A helical minibinder has to solve two chemical problems on a small, arginine-rich protein: cover nonpolar surface closely, and give partners to the charged and polar groups it shields from water. The target here is an HTH araC/xylS-type domain-containing protein from Pseudofrankia, possibly just one domain of it. Every structure below is a prediction, and every verdict on binding comes from those predictions, with nothing measured.

Target sequence: MRYLLSLRMQRARTLLRDQQTTVAATAAQVGYQSDVAFTAAFRRETGSTPGTYRRAAAPSRGGGGRSLAT

Starting binder, 94 residues: SQEELELAEAVARLRYYIGRVKREIAYAERAFRRGADLRRILRKLRRAARTVRYMQGLVEAHPGVPDALQDRVDEVAYVLGVLIEEVERAVAAQ

Predicted starting complex, target first:
């Protein structure tokens, strides 16, 4: 299943990076029935949880006008 | 405002449920190491997984939830997922 796992995780990274899909919705879209199973697999494959990955990809998500307010 | 109150309520619920899920994980982990009834442990963990799904729904519904709190939800989801995998393997080995 190495190919299928890799495809699922690539799609998951794309969905999370686009900021339009939640962690739960991403899990379902890439074929996980359980959010916690997705989280375990994603962290194993990429080194970070899906939520952390999503937030790290967001240029302004939690910023609230910090250094970019110049 | 109504939105500020709803966010405050969501944050309070997230803190409460994170604590509860962490205690459930710790209890289940101890029970698993003791060799307790694996099916009962798995039922409790799957109930905790439904709580995690609820917490993720709160995060989805409230973009203002602080990043640190969202990270805590993700952490408990990860730990729970790993433990469920371990218990499922043990059940299958019976």

All mutations are in the binder. Each variant is made from and compared with the current lead, the best design so far. At first this is the starting binder, which the models cannot place reliably on the target.

## Variant 1: position 60

Q: Glu60, in helix 2, has no dependable contacts yet. What happens when p.Glu60Gln removes its charge but keeps its length?

A: Predicted affinity falls, and the mutation is dropped. The binder's placement stays uncertain, so no contact explains the decline.

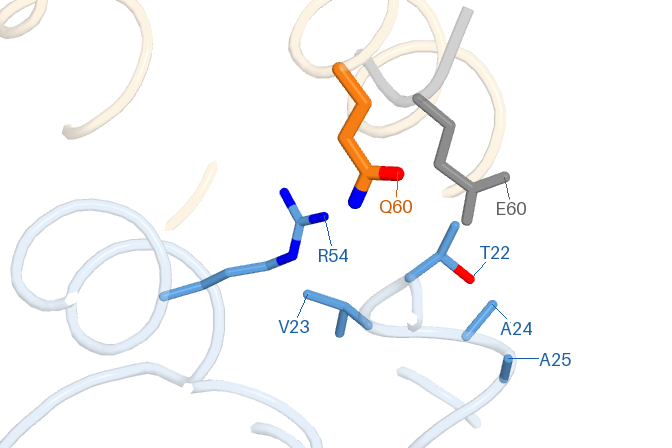
Close-up of p.Glu60Gln near target Thr22, Val23 and Arg54, with the old side chain gray, the new one orange and target residues blue. Each close-up shows one of several predicted models, with close polar atoms joined by dashes; a bond that most other predictions lack is treated as absent in the text.

## Variant 2: positions 74, 80 and 85

Q: In helix 3, p.Asp74Asn and p.Glu85Asn replace acids with amides, while p.Leu80Ile moves a branch nearer the backbone. None of these sites has established contacts. How does the trio fare?

A: The modelled interaction gets weaker, and the starting binder stays. There is still no reliable docking. Losing two acids may be unhelpful against so many arginines, but the three effects cannot be separated.

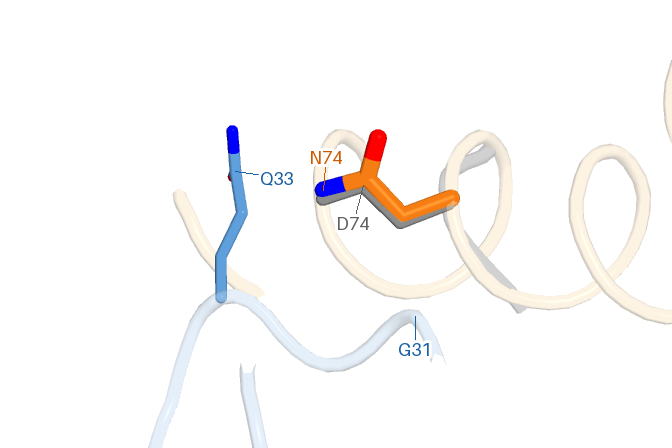
Overlay showing p.Asp74Asn near target Gly31 and Gln33.

## Variant 3: position 77

Q: What does p.Ala77Phe do, putting an aromatic ring on helix 3 where the alanine has no known partner?

A: It is predicted to destabilize the complex and is discarded. The ring offers more nonpolar surface, but no trustworthy arrangement emerges to show whether it fits.

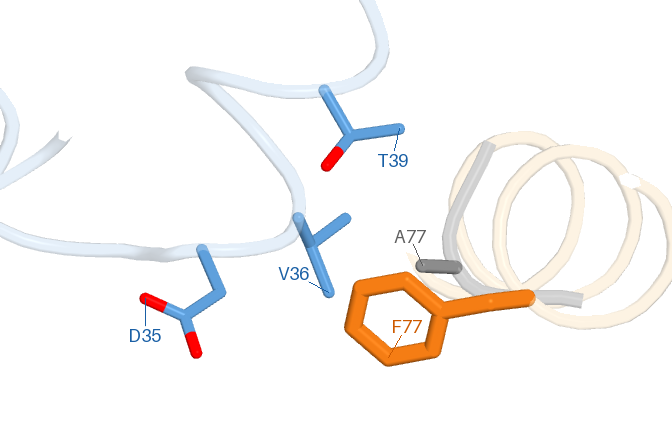
Close-up of p.Ala77Phe with target Asp35, Val36 and Thr39.

## Variant 4: position 85

Q: Glu85 of helix 3 also lacks an assigned partner. How does binding respond when p.Glu85Tyr exchanges its acid for a phenol?

A: Computed binding goes down, so the glutamate stays. The complex remains ill-defined, and lost negative charge is only a possible cause.

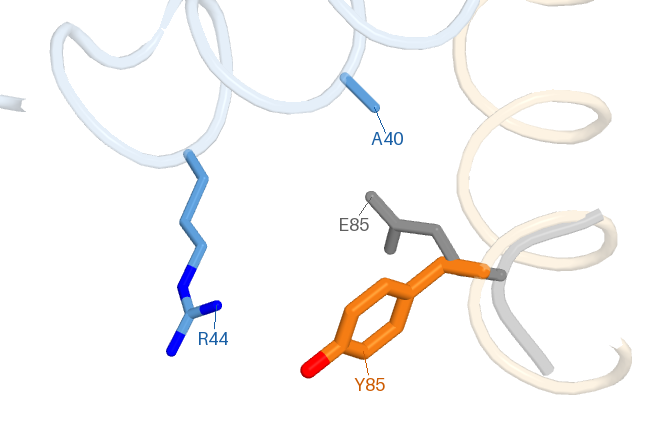
Close-up of p.Glu85Tyr with target Ala40 and Arg44.

## Variant 5: position 60

Q: With p.Glu60Asp, the helix 2 acid keeps its charge and loses one methylene. The glutamate has no settled contacts. What follows?

A: Predicted affinity rises, and this variant becomes the current lead. The binder now takes a defined position, with Asp60 resting against target Thr22. The shorter acid probably fits more easily beside this target loop, though one contact hardly explains the whole change.

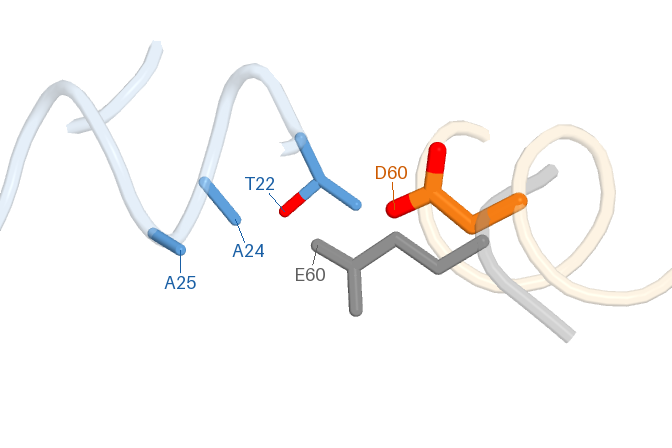
Close-up of p.Glu60Asp with target Thr22, Ala24 and Ala25.

## Variant 6: position 78

Q: Tyr78, in helix 3, lies against target Ala40 and Arg43. What is the effect of p.Tyr78Leu, a smaller, aliphatic replacement?

A: The modelled interaction gets much weaker, and Tyr78 is retained. The variant no longer docks convincingly. A flat ring can cover both an alanine methyl and an arginine side chain, which branched leucine probably cannot.

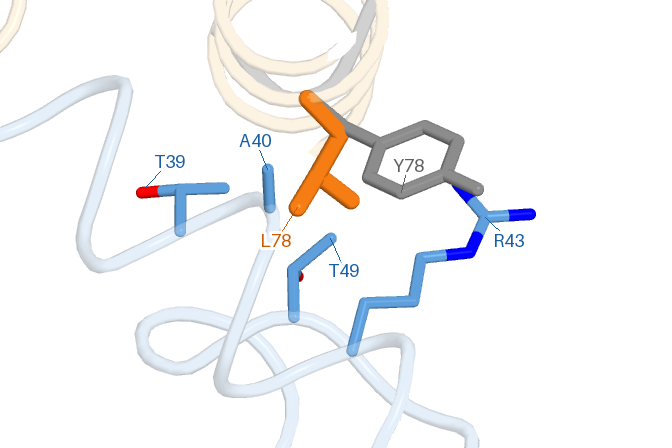
Overlay showing p.Tyr78Leu with target Thr39, Ala40 and Arg43.

## Variant 7: position 75

Q: Glu75 of helix 3 forms a salt bridge with target Arg43. What happens when p.Glu75Tyr offers that arginine a ring instead?

A: Computed binding goes down, leaving the current lead in place. The binder's position becomes uncertain. Tyrosine can stack on arginine, but here an opposite charge appears more useful.

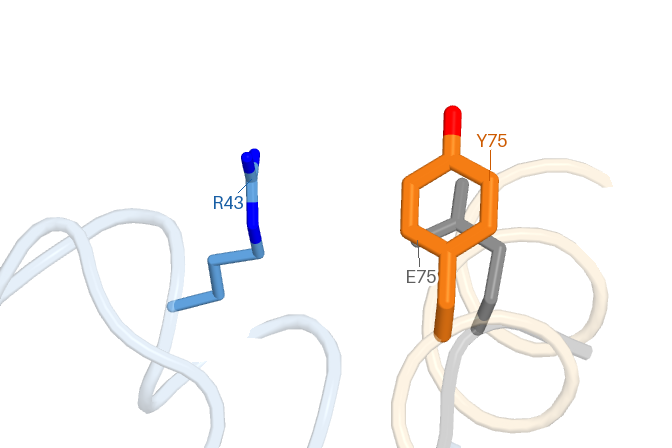
Close-up of p.Glu75Tyr with target Arg43.

## Variant 8: positions 77, 78 and 85

Q: In helix 3, Ala77 contacts target Thr39, Tyr78 covers target Ala40 and Arg43, and Glu85 pairs with target Arg44. What comes of shrinking all three through p.Ala77Gly, p.Tyr78Leu and p.Glu85Asp?

A: The set is predicted to destabilize the complex and is not kept. No dependable binding geometry remains. Leucine at 78 is costly alone, so the other two mutations cannot be judged, and contacts do not explain why the combined decline is milder.

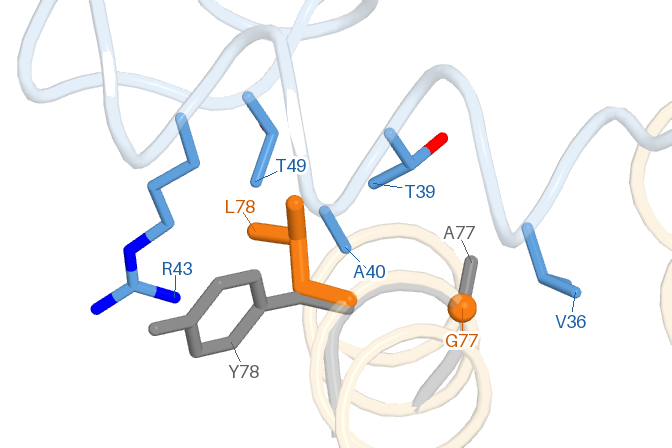
Overlay showing p.Tyr78Leu and p.Ala77Gly with target Val36, Thr39, Ala40 and Arg43.

## Variant 9: positions 78, 81 and 82

Q: Beyond Tyr78 and its contact with target Ala40 and Arg43, Gly81 grazes target Val36 and Ala40, and Val82 grazes target Ala40 and Arg44. How do p.Tyr78Met, p.Gly81Arg and p.Val82Ser affect this stretch of helix 3?

A: Predicted affinity falls steeply, and all three are dropped. The models cannot settle on a placement. Losing the ring, crowding the glycine site and adding positive charge near target arginines are all plausible causes.

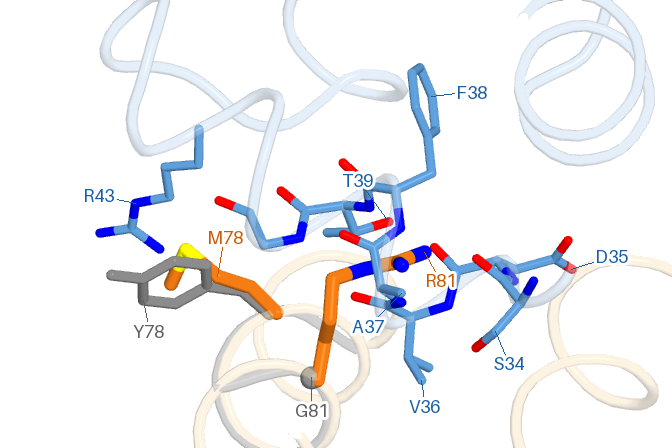
Overlay showing p.Tyr78Met and p.Gly81Arg with target Val36, Ala40 and Arg43.

## Variant 10: positions 53, 74 and 82

Q: Arg53 of helix 2 makes a salt bridge with target Asp35. In helix 3, Asp74 hydrogen-bonds to target Thr49 and Thr52, lies against target Thr49 and Gly51, and pairs with target Arg55. Val82 brushes target Ala40 and Arg44. What results from p.Arg53Ser, p.Asp74Glu and p.Val82Met?

A: The modelled interaction gets stronger, and all three enter the current lead. Ser53 hydrogen-bonds to target Asp35. Glu74 keeps hold of target Thr49 and bonds to the backbone of target Gly51 and Thr52, while Met82 stays marginal.

Two salt bridges go, but binder Asp67 now pairs with target Arg55, and binder Gln56 meets target Val23. The binder may be seated better overall, though no single mutation can take the credit.

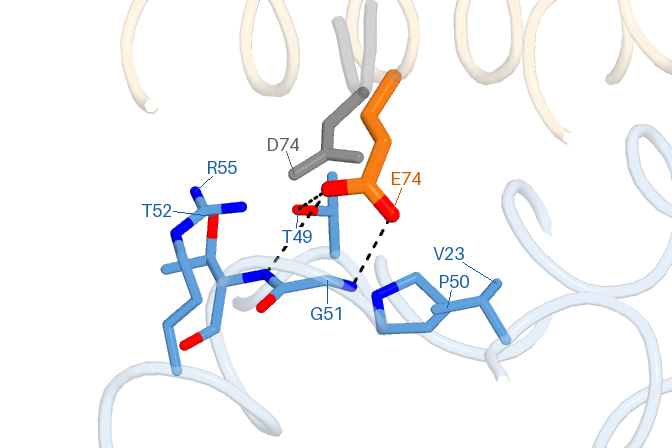
Close-up of p.Asp74Glu with target Thr49, Gly51, Thr52 and Arg55.

## Variant 11: position 75

Q: What if p.Glu75Ser puts a small hydroxyl side chain in place of the helix 3 acid that pairs with target Arg43?

A: Down goes computed binding, and Glu75 stays. Serine makes no lasting contact with the target. Since a large and a small neutral residue both do worse, glutamate's charge and reach are the likely assets.

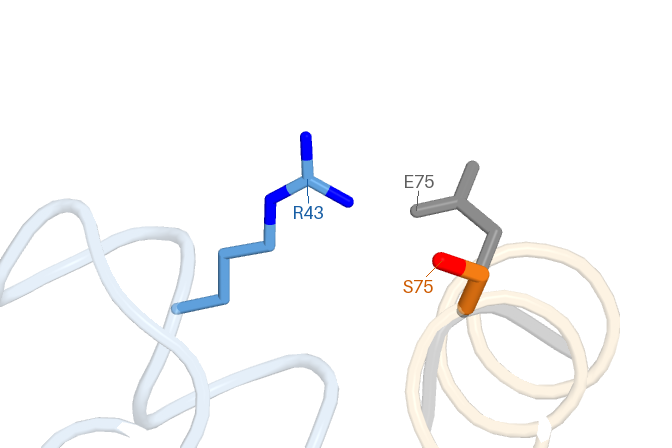
Close-up of p.Glu75Ser with target Arg43.

## Variant 12: position 60

Q: Asp60 rests on target Thr22. With the helix 2 site now in a changed background, what does the reversal p.Asp60Glu do?

A: Predicted affinity falls, so aspartate remains. Glu60 still touches target Thr22 and adds a hydrogen bond to the backbone of target Val23. However, binder Gln56 loses target Val23, and binder Asp67 loses target Arg55. The longer side chain seems to gain its bond by shifting the rest of the interface.

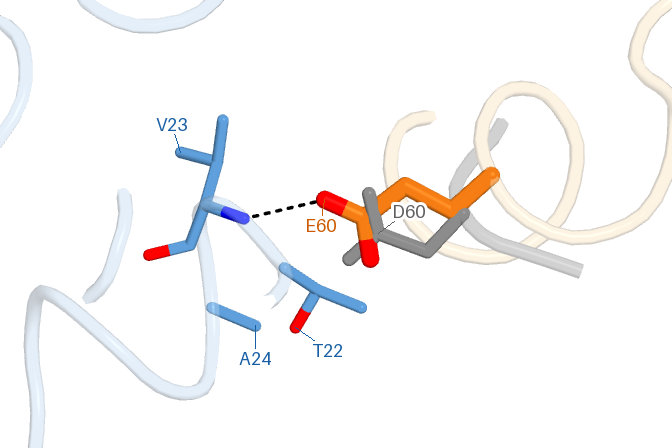
Close-up of p.Asp60Glu with target Thr22, Val23 and Ala24.

## Variant 13: positions 49, 77 and 84

Q: Ala49 of helix 2 sits against target Val36. In helix 3, Ala77 sits against target Thr39, and Ile84 just reaches target Val36. How does redistributing bulk through p.Ala49Val, p.Ala77Leu and p.Ile84Ala turn out?

A: The combination is predicted to destabilize the complex severely and is set aside. Docking becomes unreliable. The alanines may occupy spaces too tight for larger groups, although removing the isoleucine could contribute.

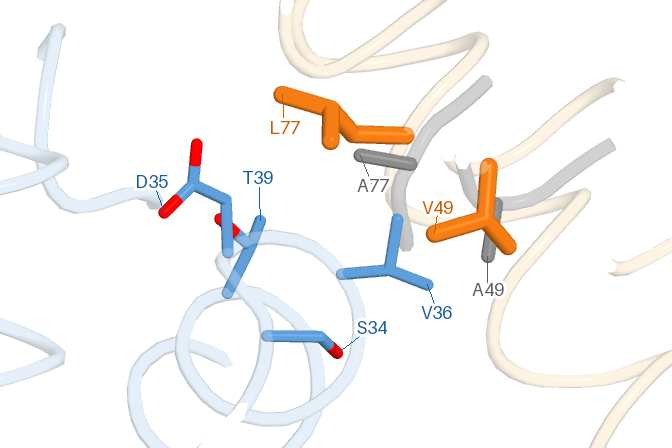
Close-up of p.Ala77Leu and p.Ala49Val with target Asp35, Val36 and Thr39.

## Variant 14: position 84

Q: Ile84, in helix 3, makes only glancing contact with target Val36. What changes with the larger ring of p.Ile84Tyr?

A: The modelled interaction gets weaker, and isoleucine is kept. Tyr84 lies against target Ser34 and Val36, binder Asp60 gains a salt bridge with target Arg54, and binder Glu74 meets target Gly51. Yet binder Gln56, Asp60 and Asp67 lose their close fit against target Val23, Thr22 and Arg55, respectively. The ring may tilt the binder away from those sites.

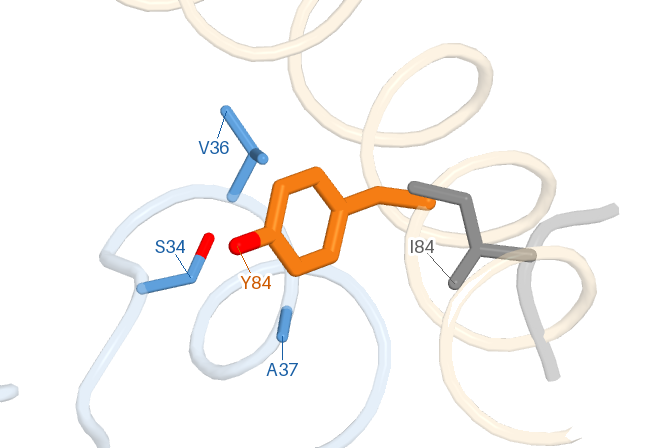
Close-up of p.Ile84Tyr with target Ser34, Val36 and Ala37.

## Variant 15: position 60

Q: The mutation p.Asp60Asn keeps the size of the helix 2 residue touching target Thr22 but removes its charge. How does binding respond?

A: Computed binding goes down sharply, and the current lead stands. The binder no longer holds a clear position. Given the glutamine and glutamate results, this site appears to need both a short side chain and a negative charge, perhaps because target Arg54 is nearby.

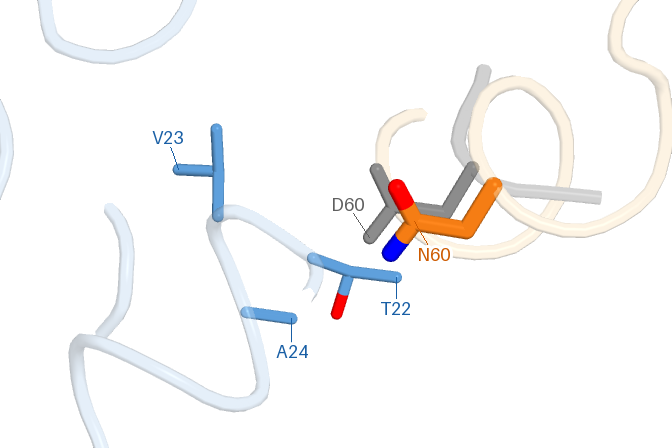
Close-up of p.Asp60Asn with target Thr22, Val23 and Ala24.

## Variant 16: position 56

Q: Gln56 of helix 2 leans on target Val23. What does the longer, positively charged side chain of p.Gln56Arg do there?

A: Predicted affinity rises greatly, making this the current lead. Arg56 keeps the contact with target Val23, forms a salt bridge with target Asp35 and hydrogen-bonds to target Thr39. Arginine probably suits the site because its hydrocarbon stem can cover valine while its tip serves two polar partners.

Elsewhere, binder Glu74 settles against target Gly51. Binder Asp60, Ala77 and Leu80 loosen from target Thr22, Thr39 and Val36, respectively, apparently at an affordable cost.

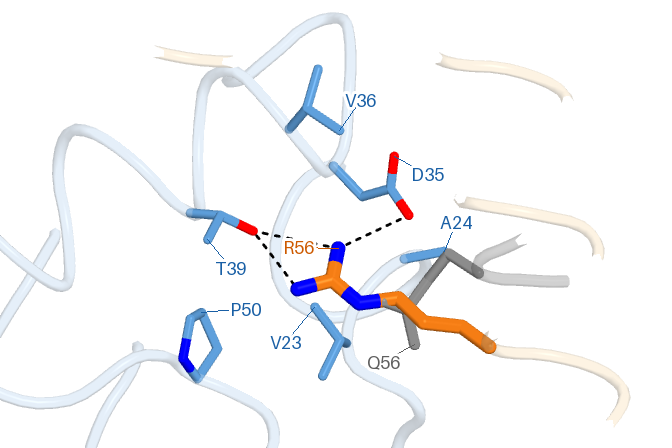
Close-up of p.Gln56Arg with target Val23, Asp35 and Thr39.

## Variant 17: position 18

Q: Ile18, in helix 1, has no persistent target contact. What is the effect of trimming one carbon with p.Ile18Val?

A: The modelled interaction is essentially unchanged, and the mutation is not adopted. Val18 also stays clear of the target, which probably explains the tolerance. The salt bridge between binder Glu75 and target Arg43, no longer steady in the current lead, reappears without evident benefit.

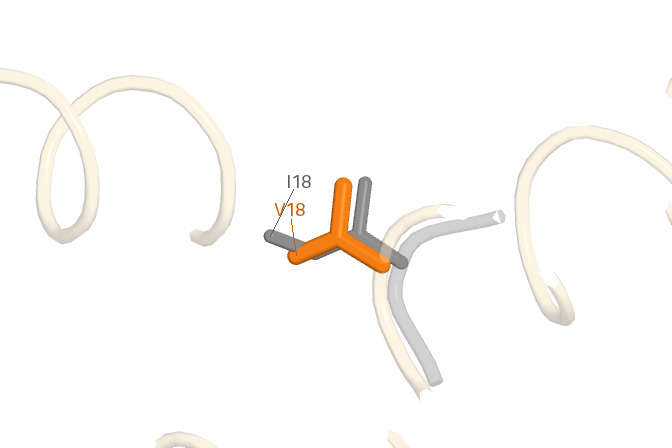
Close-up of p.Ile18Val, with no target residue near enough to draw.

## Variant 18: positions 60, 63 and 82

Q: Asp60 of helix 2 now only skims target Thr22, loop residue Pro63 has no regular target contact, and Met82 of helix 3 skims target Ala40. What follows from p.Asp60Arg, p.Pro63Gly and p.Met82Gln?

A: Computed binding goes down a long way, and none is carried forward. Arg60 presses on target Thr22 but brings its positive charge close to target Arg54, and binder Asp67 no longer nestles against target Arg55. Gly63 and Gln82 add no contacts. Repulsion would fit the other results at position 60, though a more flexible loop or the loss of methionine may share the blame.

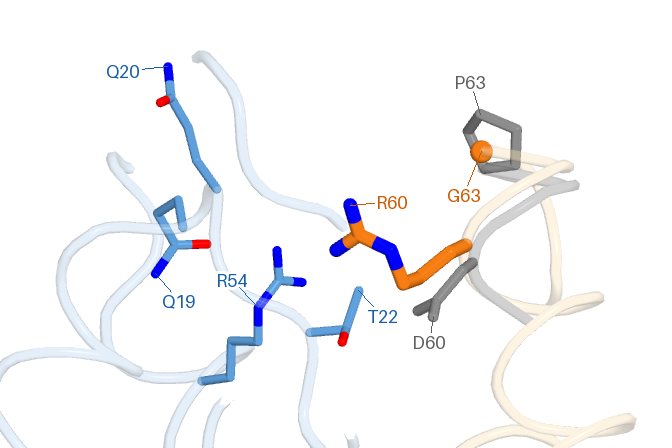
Close-up of p.Asp60Arg and p.Pro63Gly with target Gln20, Thr22 and Arg54.

## Variant 19: position 61

Q: Ala61 of helix 2 makes no sustained target contact. What happens when p.Ala61Arg places a positive charge there?

A: Predicted affinity holds about level, and the current lead is unchanged. Arg61 of the binder finds no target partner. It probably points away from the interface, where its charge matters little.

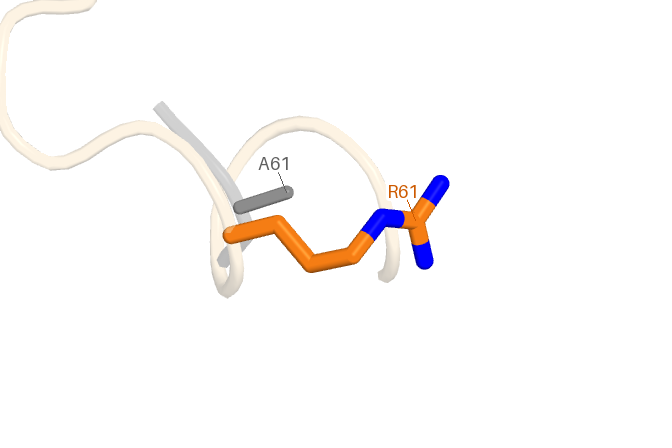
Close-up of p.Ala61Arg, with no target residue near enough to draw.

## What this target wants

The best design overall is variant 16, which carries p.Arg53Ser, p.Gln56Arg, p.Glu60Asp, p.Asp74Glu and p.Val82Met. Its predicted binding is far stronger than that of the starting binder, and its interface is modelled with confidence.

Final sequence: SQEELELAEAVARLRYYIGRVKREIAYAERAFRRGADLRRILRKLRRAARTVSYMRGLVDAHPGVPDALQDRVEEVAYVLGMLIEEVERAVAAQ

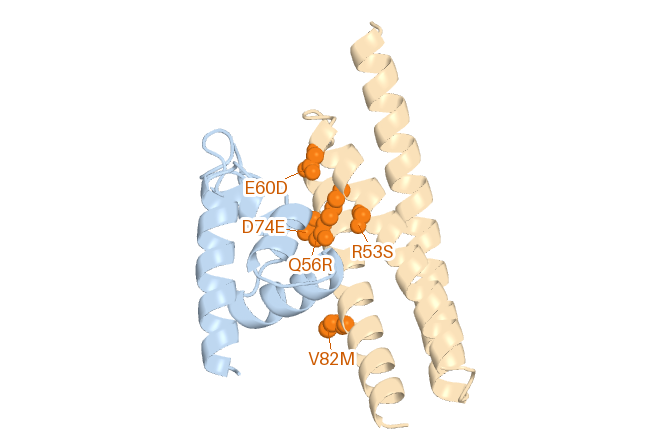
The final complex, with the target pale blue, the binder pale orange and the side chains that differ from the start as orange spheres.

On binder helix 2, the predictions favor arginine at 56, where it spans target Val23, Asp35 and Thr39, and a short acid at 60. Ser53 gives target Asp35 another hydrogen bond, while the compact nonpolar residues Ala49 and Val52 cover target Val36.

On helix 3, they favor a ring at 78, with tyrosine lying over target Ala40 and Arg43, flanked by acidic and polar groups. Binder Asp67 pairs with target Arg55 and Arg61. Binder Gln70 and Asp71 also engage target Arg55, with Asp71 bonding to target Thr52. Binder Glu74 holds target Thr49 and Gly51, and binder Glu85 pairs with target Arg44. Glutamate is also preferred at 75, although its bridge to target Arg43 comes and goes. Several of these roles rest on modelled contacts alone, without a separate test.

The predictions argue against lengthening or neutralizing Asp60, removing the acid at 75 or the ring at 78, and placing a tyrosine at 84. Less certainly, they disfavor positive charge at 60 and extra bulk at 49, 77 and 81. They favor a new contact when it suits the overall fit, and give little reward to one that displaces the binder from its other partners.